# Reshaping a nanobody against a nickel superoxide dismutase maturation protease

The target was the nickel-type superoxide dismutase maturation protease from Cyanophyceae, possibly a single domain of it, and the binder was a 116-residue nanobody.

Target sequence: MVLWLLRQRRRFRVVGASMLPLLEPGVEVLIDPSAYRQQRPQPGDLVVADHPRQPGLLLIKWVVYVDADGCFLQGLNAMESTDSRKFGLVPWAGLVGQVVCRLP

Starting nanobody: QVQLQESGGGLVQAGGSLRLSCVASGRVNSNYPFVWFRQAPGKERKFVAAIIFGSTGYAESVKGRFTISRDNAKNTVHLQMNSLKPEDTAVYYCHSRNVLTGEGYWGKGTQVTVSS

Here is the predicted structure of the unmutated complex.
């Protein structure tokens, strides 16, 4: 039996333009909240994370690189994205999950 | 169904330049990030640079010296490496994946050797 069949998935609605052209505002994605419990993200992953300075504000960004202390995250649309270029690394505890697909 | 092929490696003296290319065959579109990694003998594979659409990122050790770029018409990603140092000696791997499905692909690597 594949243990991954028991994994919980969650829906998140994209808000804002920071991930254009990949993800339009209003599109939903599925995330795997257990993706990073036993392994670190890798460059290229798409993630949902807590804003490191605004509790409760969720971000959807791509992982540019990882460091000992966390992830450097960026949006795809530089003019519309507030991300690690402004607030630095997102700590490991701030990772909510990995985006695994978009919903139609 | 995506195959990646790196080229452009070789032997170069310190201070020199090389331009690596990674050609993707198969169905690749703009939502496929391309990532360069490098691996020195006896060491773990390390991130070098990444590009998705027009967004780029670099390891601190290569910022200002390396430039990643993408030619979508030719399904090719380039890594321009300037001011090369002996510490840049490694096998350079091109990696790509679909960020929405998680399916990923690796090239076989190209050797870069920087002599002092």
């Amino acid at each position: 039996m594949v243990l991954w069949l028991l994994r919980q998935r969650r829906r998140f609605r994209v808000v804002g333009a920071s991930m254009l052209p990949l993800l339009e505002p209003g599109v939903e994605v599925l995330i795997d909240p257990s993706a990073y419990r036993q392994q670190r993200p890798q460059p290229g992953d798409l993630v949902v994370a807590d804003h490191p300075r605004q509790p409760g504000l969720l971000l959807i960004k791509w992982v540019v690189y990882v460091d000992a202390d966390g992830c450097f995250l960026q949006g795809l649309n530089a003019m519309e994205s507030t991300d690690s270029r402004k607030f630095g690394l997102v700590p490991w505890a701030g990772l909510v999950g990995q985006v695994v697909c978009r919903l139609p | 169904q995506v195959q990646l092929q790196e080229s452009g490696g070789g032997l170069v003296q310190a201070g020199g330049s090389l331009r690596l290319s990674c050609v993707a065959s198969g169905r690749v579109n703009s939502n496929y990030p391309f990532v360069w990694f490098r691996q020195a003998p006896g060491k773990e594979r390390k991130f070098v640079a990444a590009i998705i659409f027009g967004s780029t990122g670099y390891a601190e050790s290569v910022k200002g010296r390396f430039t990643i770029s993408r030619d979508n018409a030719k399904n090719t990603v380039h890594l321009q490496m300037n001011s090369l140092k002996p510490e840049d000696t490694a096998v350079y791997y091109c990696h790509s994946r679909n960020v929405l499905t998680g399916e990923g692909y690796w090239g076989k690597g190209t050797q870069v050797t920087v002599s002092s």

Residues are numbered sequentially along each chain, not by an antibody scheme, and belong to the nanobody unless marked as the target's. All structures and binding effects were computed, not measured.

The site spanned strands and loops of the target. CDR2 lay against target Trp62, Gln74 and Leu76 and reached target Pro21 and Leu22. CDR1 and the framework residues Phe37 and Phe47 together covered target Pro43, Gly44, Val64 and Tyr65, while CDR3 formed a salt bridge with target Asp45. Each mutant was compared with the parent sequence, meaning the best design up to that point.

## Ser55 to Met

Predicted affinity for the target was lower than that of the parent sequence. Ser55, in CDR2, had hydrogen-bonded to target Trp62 and Gln74 and nestled against target Trp62 and Leu76. Methionine is longer and has no hydroxyl, so it probably could not replace those bonds, although the mutant could not be placed reliably enough to tell. Serine stayed.

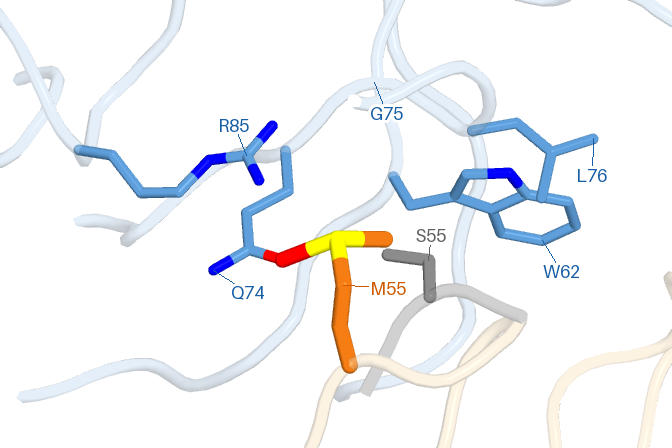
Ser55 to Met near target Trp62, Gln74, Gly75 and Leu76, with the old side chain gray, the new one orange and target residues blue. Dashes in these pictures mark polar contacts in a single prediction; the text goes by what most predictions agree on, which may be fewer bonds.

## Asn31 to Glu

With this change, binding was predicted to improve. Both the old and new CDR1 side chains rested against target Leu22, so the contacts did not explain the gain. The mutant became the parent sequence.

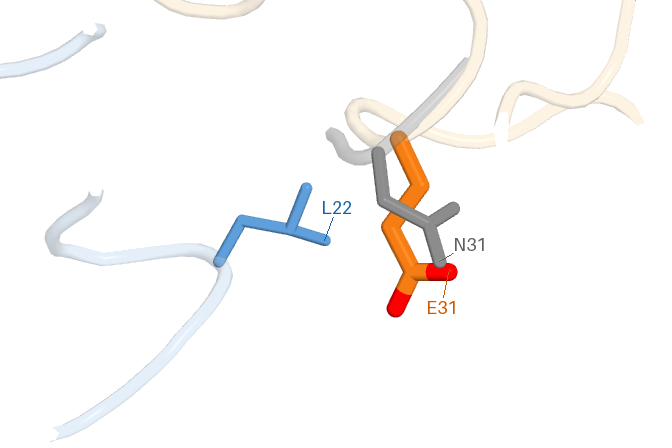
Asn31 to Glu beside target Leu22.

## Phe53 to Tyr, Arg97 to Lys and Leu100 to Phe

In this mutant, the modelled interaction was strengthened. Tyr53, in CDR2, kept the phenylalanine's contacts with target Pro21, Leu22 and Leu76. In CDR3, Lys97 preserved the salt bridge to target Asp45 and lay against that residue, but gave up arginine's hydrogen bond to target Gln42.

Leu100, also in CDR3, had only grazed the target, whereas Phe100 settled against target Leu22, Leu23, Leu46, Val99, Cys101 and Arg102. A broad ring filling this largely hydrophobic patch was a plausible source of the gain, though no change was tested alone. All three were carried forward.

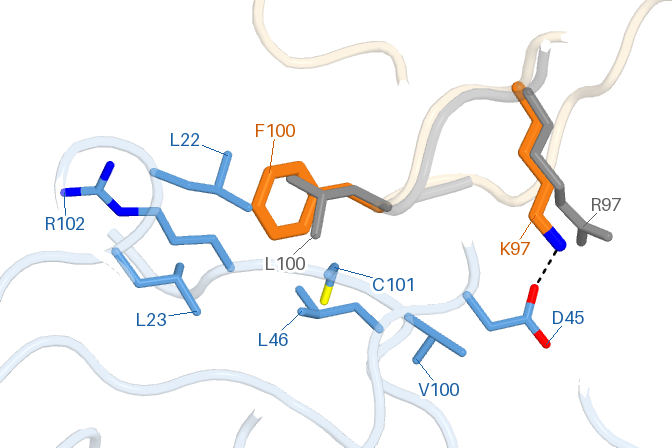
Leu100 to Phe and Arg97 to Lys, with target Leu22, Leu23, Asp45, Leu46, Val100, Cys101 and Arg102.

## Ala50 to Pro

The mutant's computed affinity decreased. Ala50, in CDR2, had touched target Trp62, and proline additionally reached target Pro43 and Val64. However, Phe37 lost target Pro43, Phe47 lost target Val64, and Ser55 lost a hydrogen bond to the backbone of target Gly75. The extra bulk apparently came at the expense of neighbouring contacts, and alanine was retained.

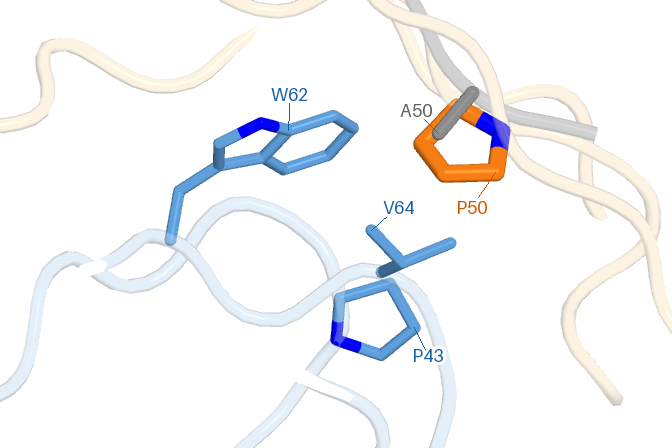
Ala50 to Pro among target Pro43, Trp62 and Val64.

## Val99 to Ala

Predicted affinity was similar to that of the parent sequence. The CDR3 valine had merely brushed target Leu22, Gly44, Leu46 and Val99, and alanine sat against target Leu46. Trimming such a loosely engaged side chain seemed to cost little. With no clear gain, valine remained.

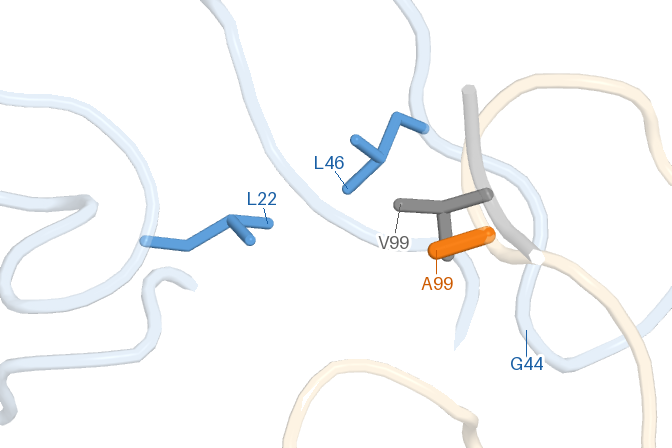
Val99 to Ala near target Leu22, Gly44 and Leu46.

## Ala50 to Phe and Thr56 to Val

For this CDR2 pair, binding was predicted to deteriorate sharply. Phe50 extended from target Trp62 to target Gly44 and Val64, while Val56 kept the backbone hydrogen bond to target Gln74. Pro33 and Val99 gained contact with target Trp62, but Ser55 lost both its hydrogen bond and its packing there, and Phe100 lost target Val99.

Crowding by the new ring would fit the earlier proline result, though the two changes were not separated. Neither was kept.

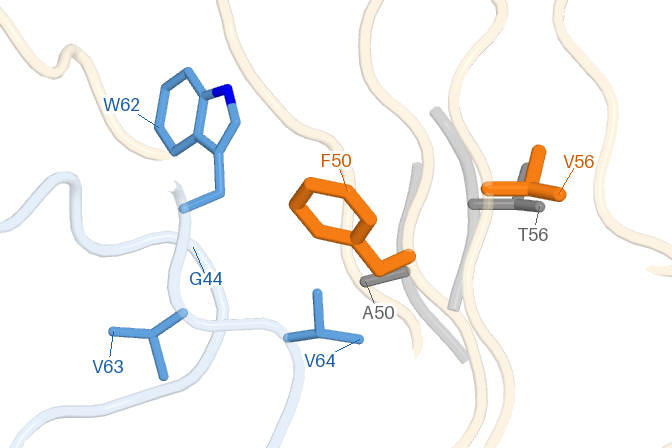
Ala50 to Phe and Thr56 to Val, with target Gly44, Trp62, Val63 and Val64.

## Gly57 to Phe

The modelled interaction was greatly weakened. Gly57, in CDR2, had made only glancing contact with target Val64, and the mutant had no dependable binding pose. The ring may have lacked room, or the backbone may have needed glycine's flexibility. Glycine stayed.

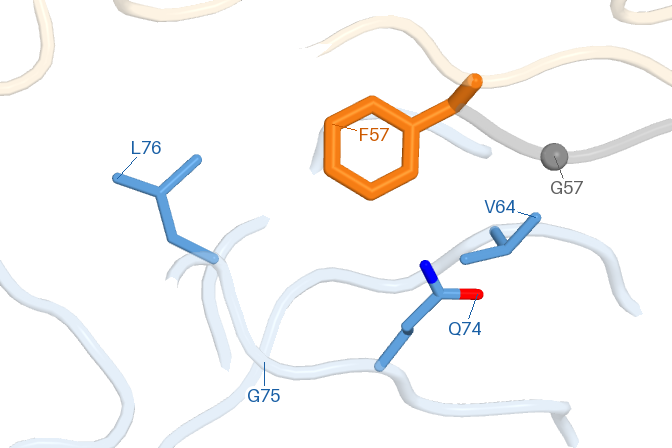
Gly57 to Phe near target Val64, Gln74, Gly75 and Leu76.

## Lys97 to Asp

Computed affinity fell steeply. Lys97 had formed the salt bridge with target Asp45, and with aspartate no convincing complex emerged. Replacing an attractive charge pair with two acids was the likely cause, so lysine was retained.

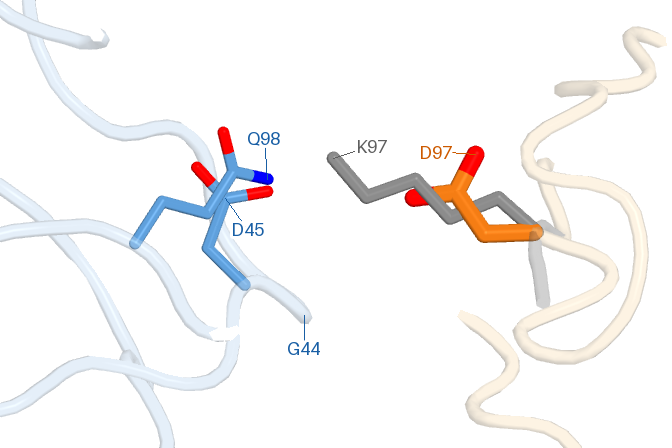
Lys97 to Asp, laid onto the parent's pose, near target Gly44, Asp45 and Gln98.

## Ser55 to Met in the updated parent sequence

Predicted affinity was far lower than that of the parent sequence. Met55 lay against target Trp62, Gln74 and Leu76, but lacked serine's hydrogen bonds to target Trp62, Gln74 and the Gly75 backbone. The nanobody shifted: Pro33 met target Trp62, while Val35 and Phe37 left target Pro43 and Phe47 left target Val64. Hydrophobic contact apparently could not replace a compact polar anchor, and the change was again dropped.

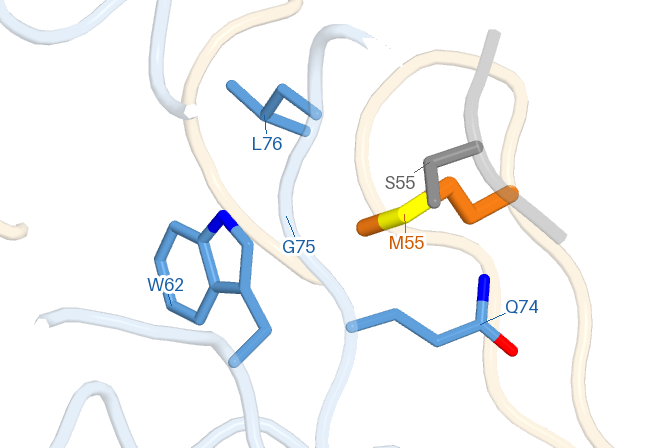
Ser55 to Met beside target Trp62, Gln74, Gly75 and Leu76.

## Val99 to Lys and Phe100 to His

Binding was expected to worsen considerably. Val99 had been peripheral, but Phe100 had covered the patch around target Leu23, Leu46 and Cys101. The mutant's position on the target was uncertain. A charge and a smaller, more polar ring probably suited this greasy surface poorly, though their shares of the loss were unknown. Both were discarded.

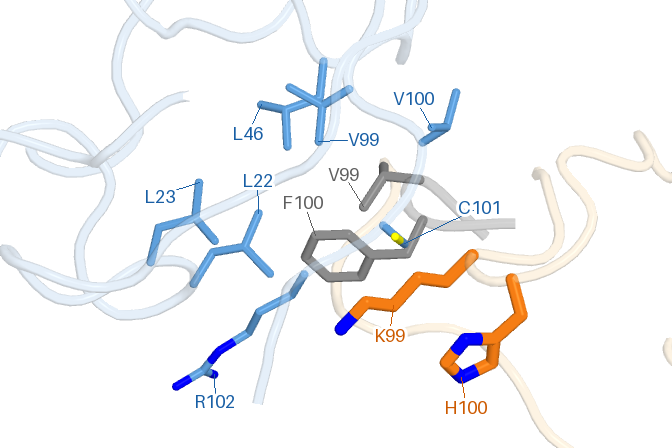
Phe100 to His and Val99 to Lys, laid onto the parent's pose, with target Leu22, Leu23, Leu46 and Val99 through Arg102.

## Ser55 to Arg and Tyr58 to Pro

The predicted interaction became much weaker, with no trustworthy pose. In CDR2, Ser55 had supplied its hydrogen bonds, while Tyr58 had only skimmed target Val64 and Tyr65. Arginine may have been too long for serine's niche, and proline could have distorted the backbone. The parent sequence stood.

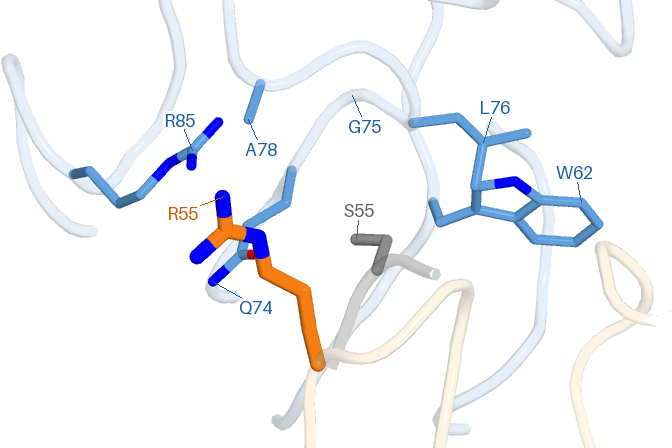
Ser55 to Arg near target Trp62, Gln74, Gly75, Leu76, Ala78 and Arg85.

## Ile52 to Leu

The mutant's computed affinity increased. Leucine touched target Trp62 and Leu76, just as the CDR2 isoleucine had, and Phe100 gained contact with target Val100. Moving the side chain's branch point may have seated the nanobody better without altering its hydrophobic character. The change was carried forward.

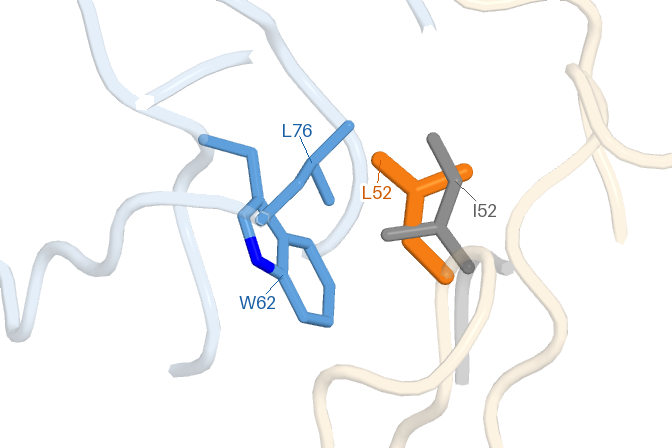
Ile52 to Leu against target Trp62 and Leu76.

## Pro33 to Val and Thr56 to Ile

Predicted affinity was higher than that of the parent sequence. In CDR1, Val33 kept proline's contact with target Gly44 and added target Trp62. Ile56 retained the hydrogen bond to target Gln74, which used the backbone and so needed no threonine hydroxyl. Lys97 gained a hydrogen bond to the backbone of target Pro43, Phe100 picked up target Leu23 again, and Glu31 left target Leu22.

Closer packing around the tryptophan may have helped, but neither change could be credited alone. Both entered the parent sequence.

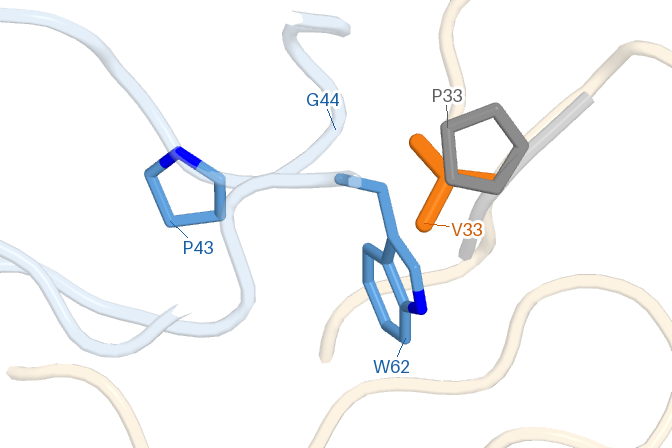
Pro33 to Val with target Pro43, Gly44 and Trp62.

## Val99 to Arg

Binding was predicted to deteriorate markedly. Val99 by then rested against target Leu46, and arginine reached target Leu22 as well. Yet Val33 lost target Trp62, and Phe100 lost target Leu23 and Val99. Since alanine had been tolerated, the long, charged side chain probably disturbed the hydrophobic packing around it. Valine stayed.

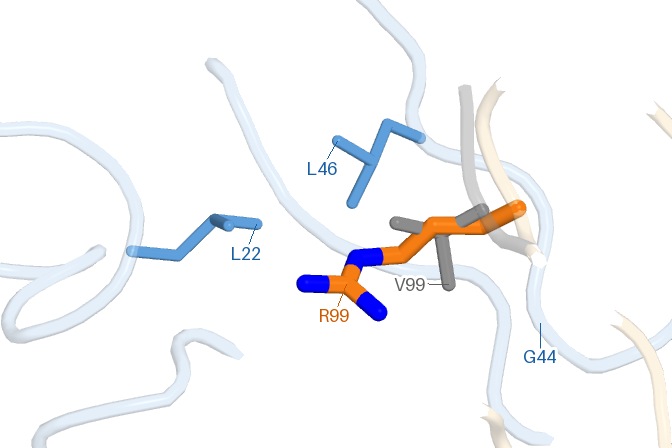
Val99 to Arg near target Leu22, Gly44 and Leu46.

## Ser55 to Tyr and Val99 to Leu

The modelled interaction was substantially weakened. Tyr55 hydrogen-bonded to the backbone of target Leu76 and lay along target Leu76, Asn77 and Ala78, abandoning serine's bonds to target Trp62, Gln74 and Gly75. Leu99 touched target Gly44 instead of Leu46. Lys97 also lost its bond to target Pro43, and Phe100 lost target Val100.

The outcome matched the other replacements of Ser55, although leucine may have contributed. Neither change was kept.

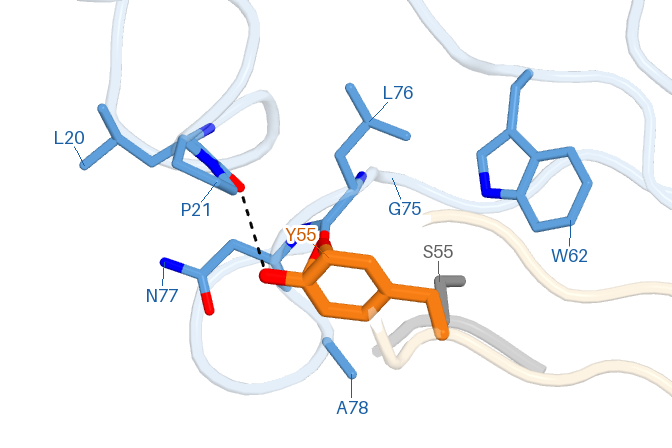
Ser55 to Tyr near target Trp62, Gly75, Leu76, Asn77 and Ala78.

## Glu31 to Val and Tyr53 to Phe

Computed affinity was roughly maintained. Glu31 had come to form a salt bridge with target Arg102, whereas Val31 only brushed target Leu22. Phe53 matched tyrosine's contacts with target Pro21, Leu22 and Leu76. Unless the changes offset each other, neither that salt bridge nor the tyrosine hydroxyl seemed essential. The parent sequence was retained.

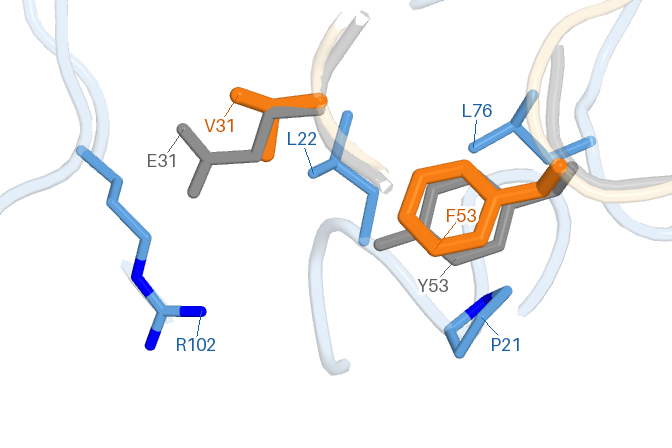
Tyr53 to Phe and Glu31 to Val, with target Pro21, Leu22, Leu76 and Arg102.

## The final design and what the target wants

The best design carried Glu31, Val33, Leu52, Tyr53, Ile56, Lys97 and Phe100. It was predicted to bind far better than the starting nanobody, through a confidently modelled interface.

Final nanobody: QVQLQESGGGLVQAGGSLRLSCVASGRVNSEYVFVWFRQAPGKERKFVAAILYGSIGYAESVKGRFTISRDNAKNTVHLQMNSLKPEDTAVYYCHSKNVFTGEGYWGKGTQVTVSS

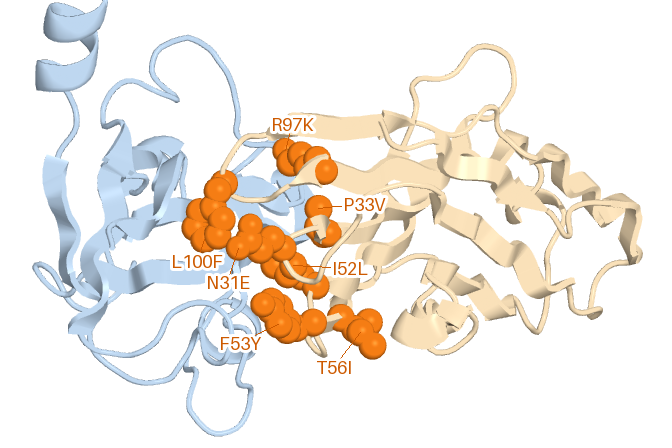
The final complex, with the target pale blue, the nanobody pale orange and side chains that differ from the start as orange spheres.

Around target Trp62 and Leu76, the predictions favored a small hydrogen-bonding serine at 55, flanked by snug aliphatic residues: Val33, Ala50 and Leu52. Position 53 accepted either tyrosine or phenylalanine against target Pro21 and Leu22, and position 56 bound target Gln74 through its backbone. Val35, Phe37 and Phe47 supplied hydrophobic cover for target Pro43, Val64 and Tyr65.

In CDR3, the models favored a positive charge at 97 opposite target Asp45, a small nonpolar residue at 99, and a hydrophobic aromatic ring at 100 over the patch around target Leu23, Leu46 and Cys101. Glutamate suited position 31 but appeared replaceable.

The predictions argued against larger side chains at 50, 55 and 57, an acid at 97, and long, charged residues at 99. New contacts at a changed position were no advantage when established ones elsewhere were lost.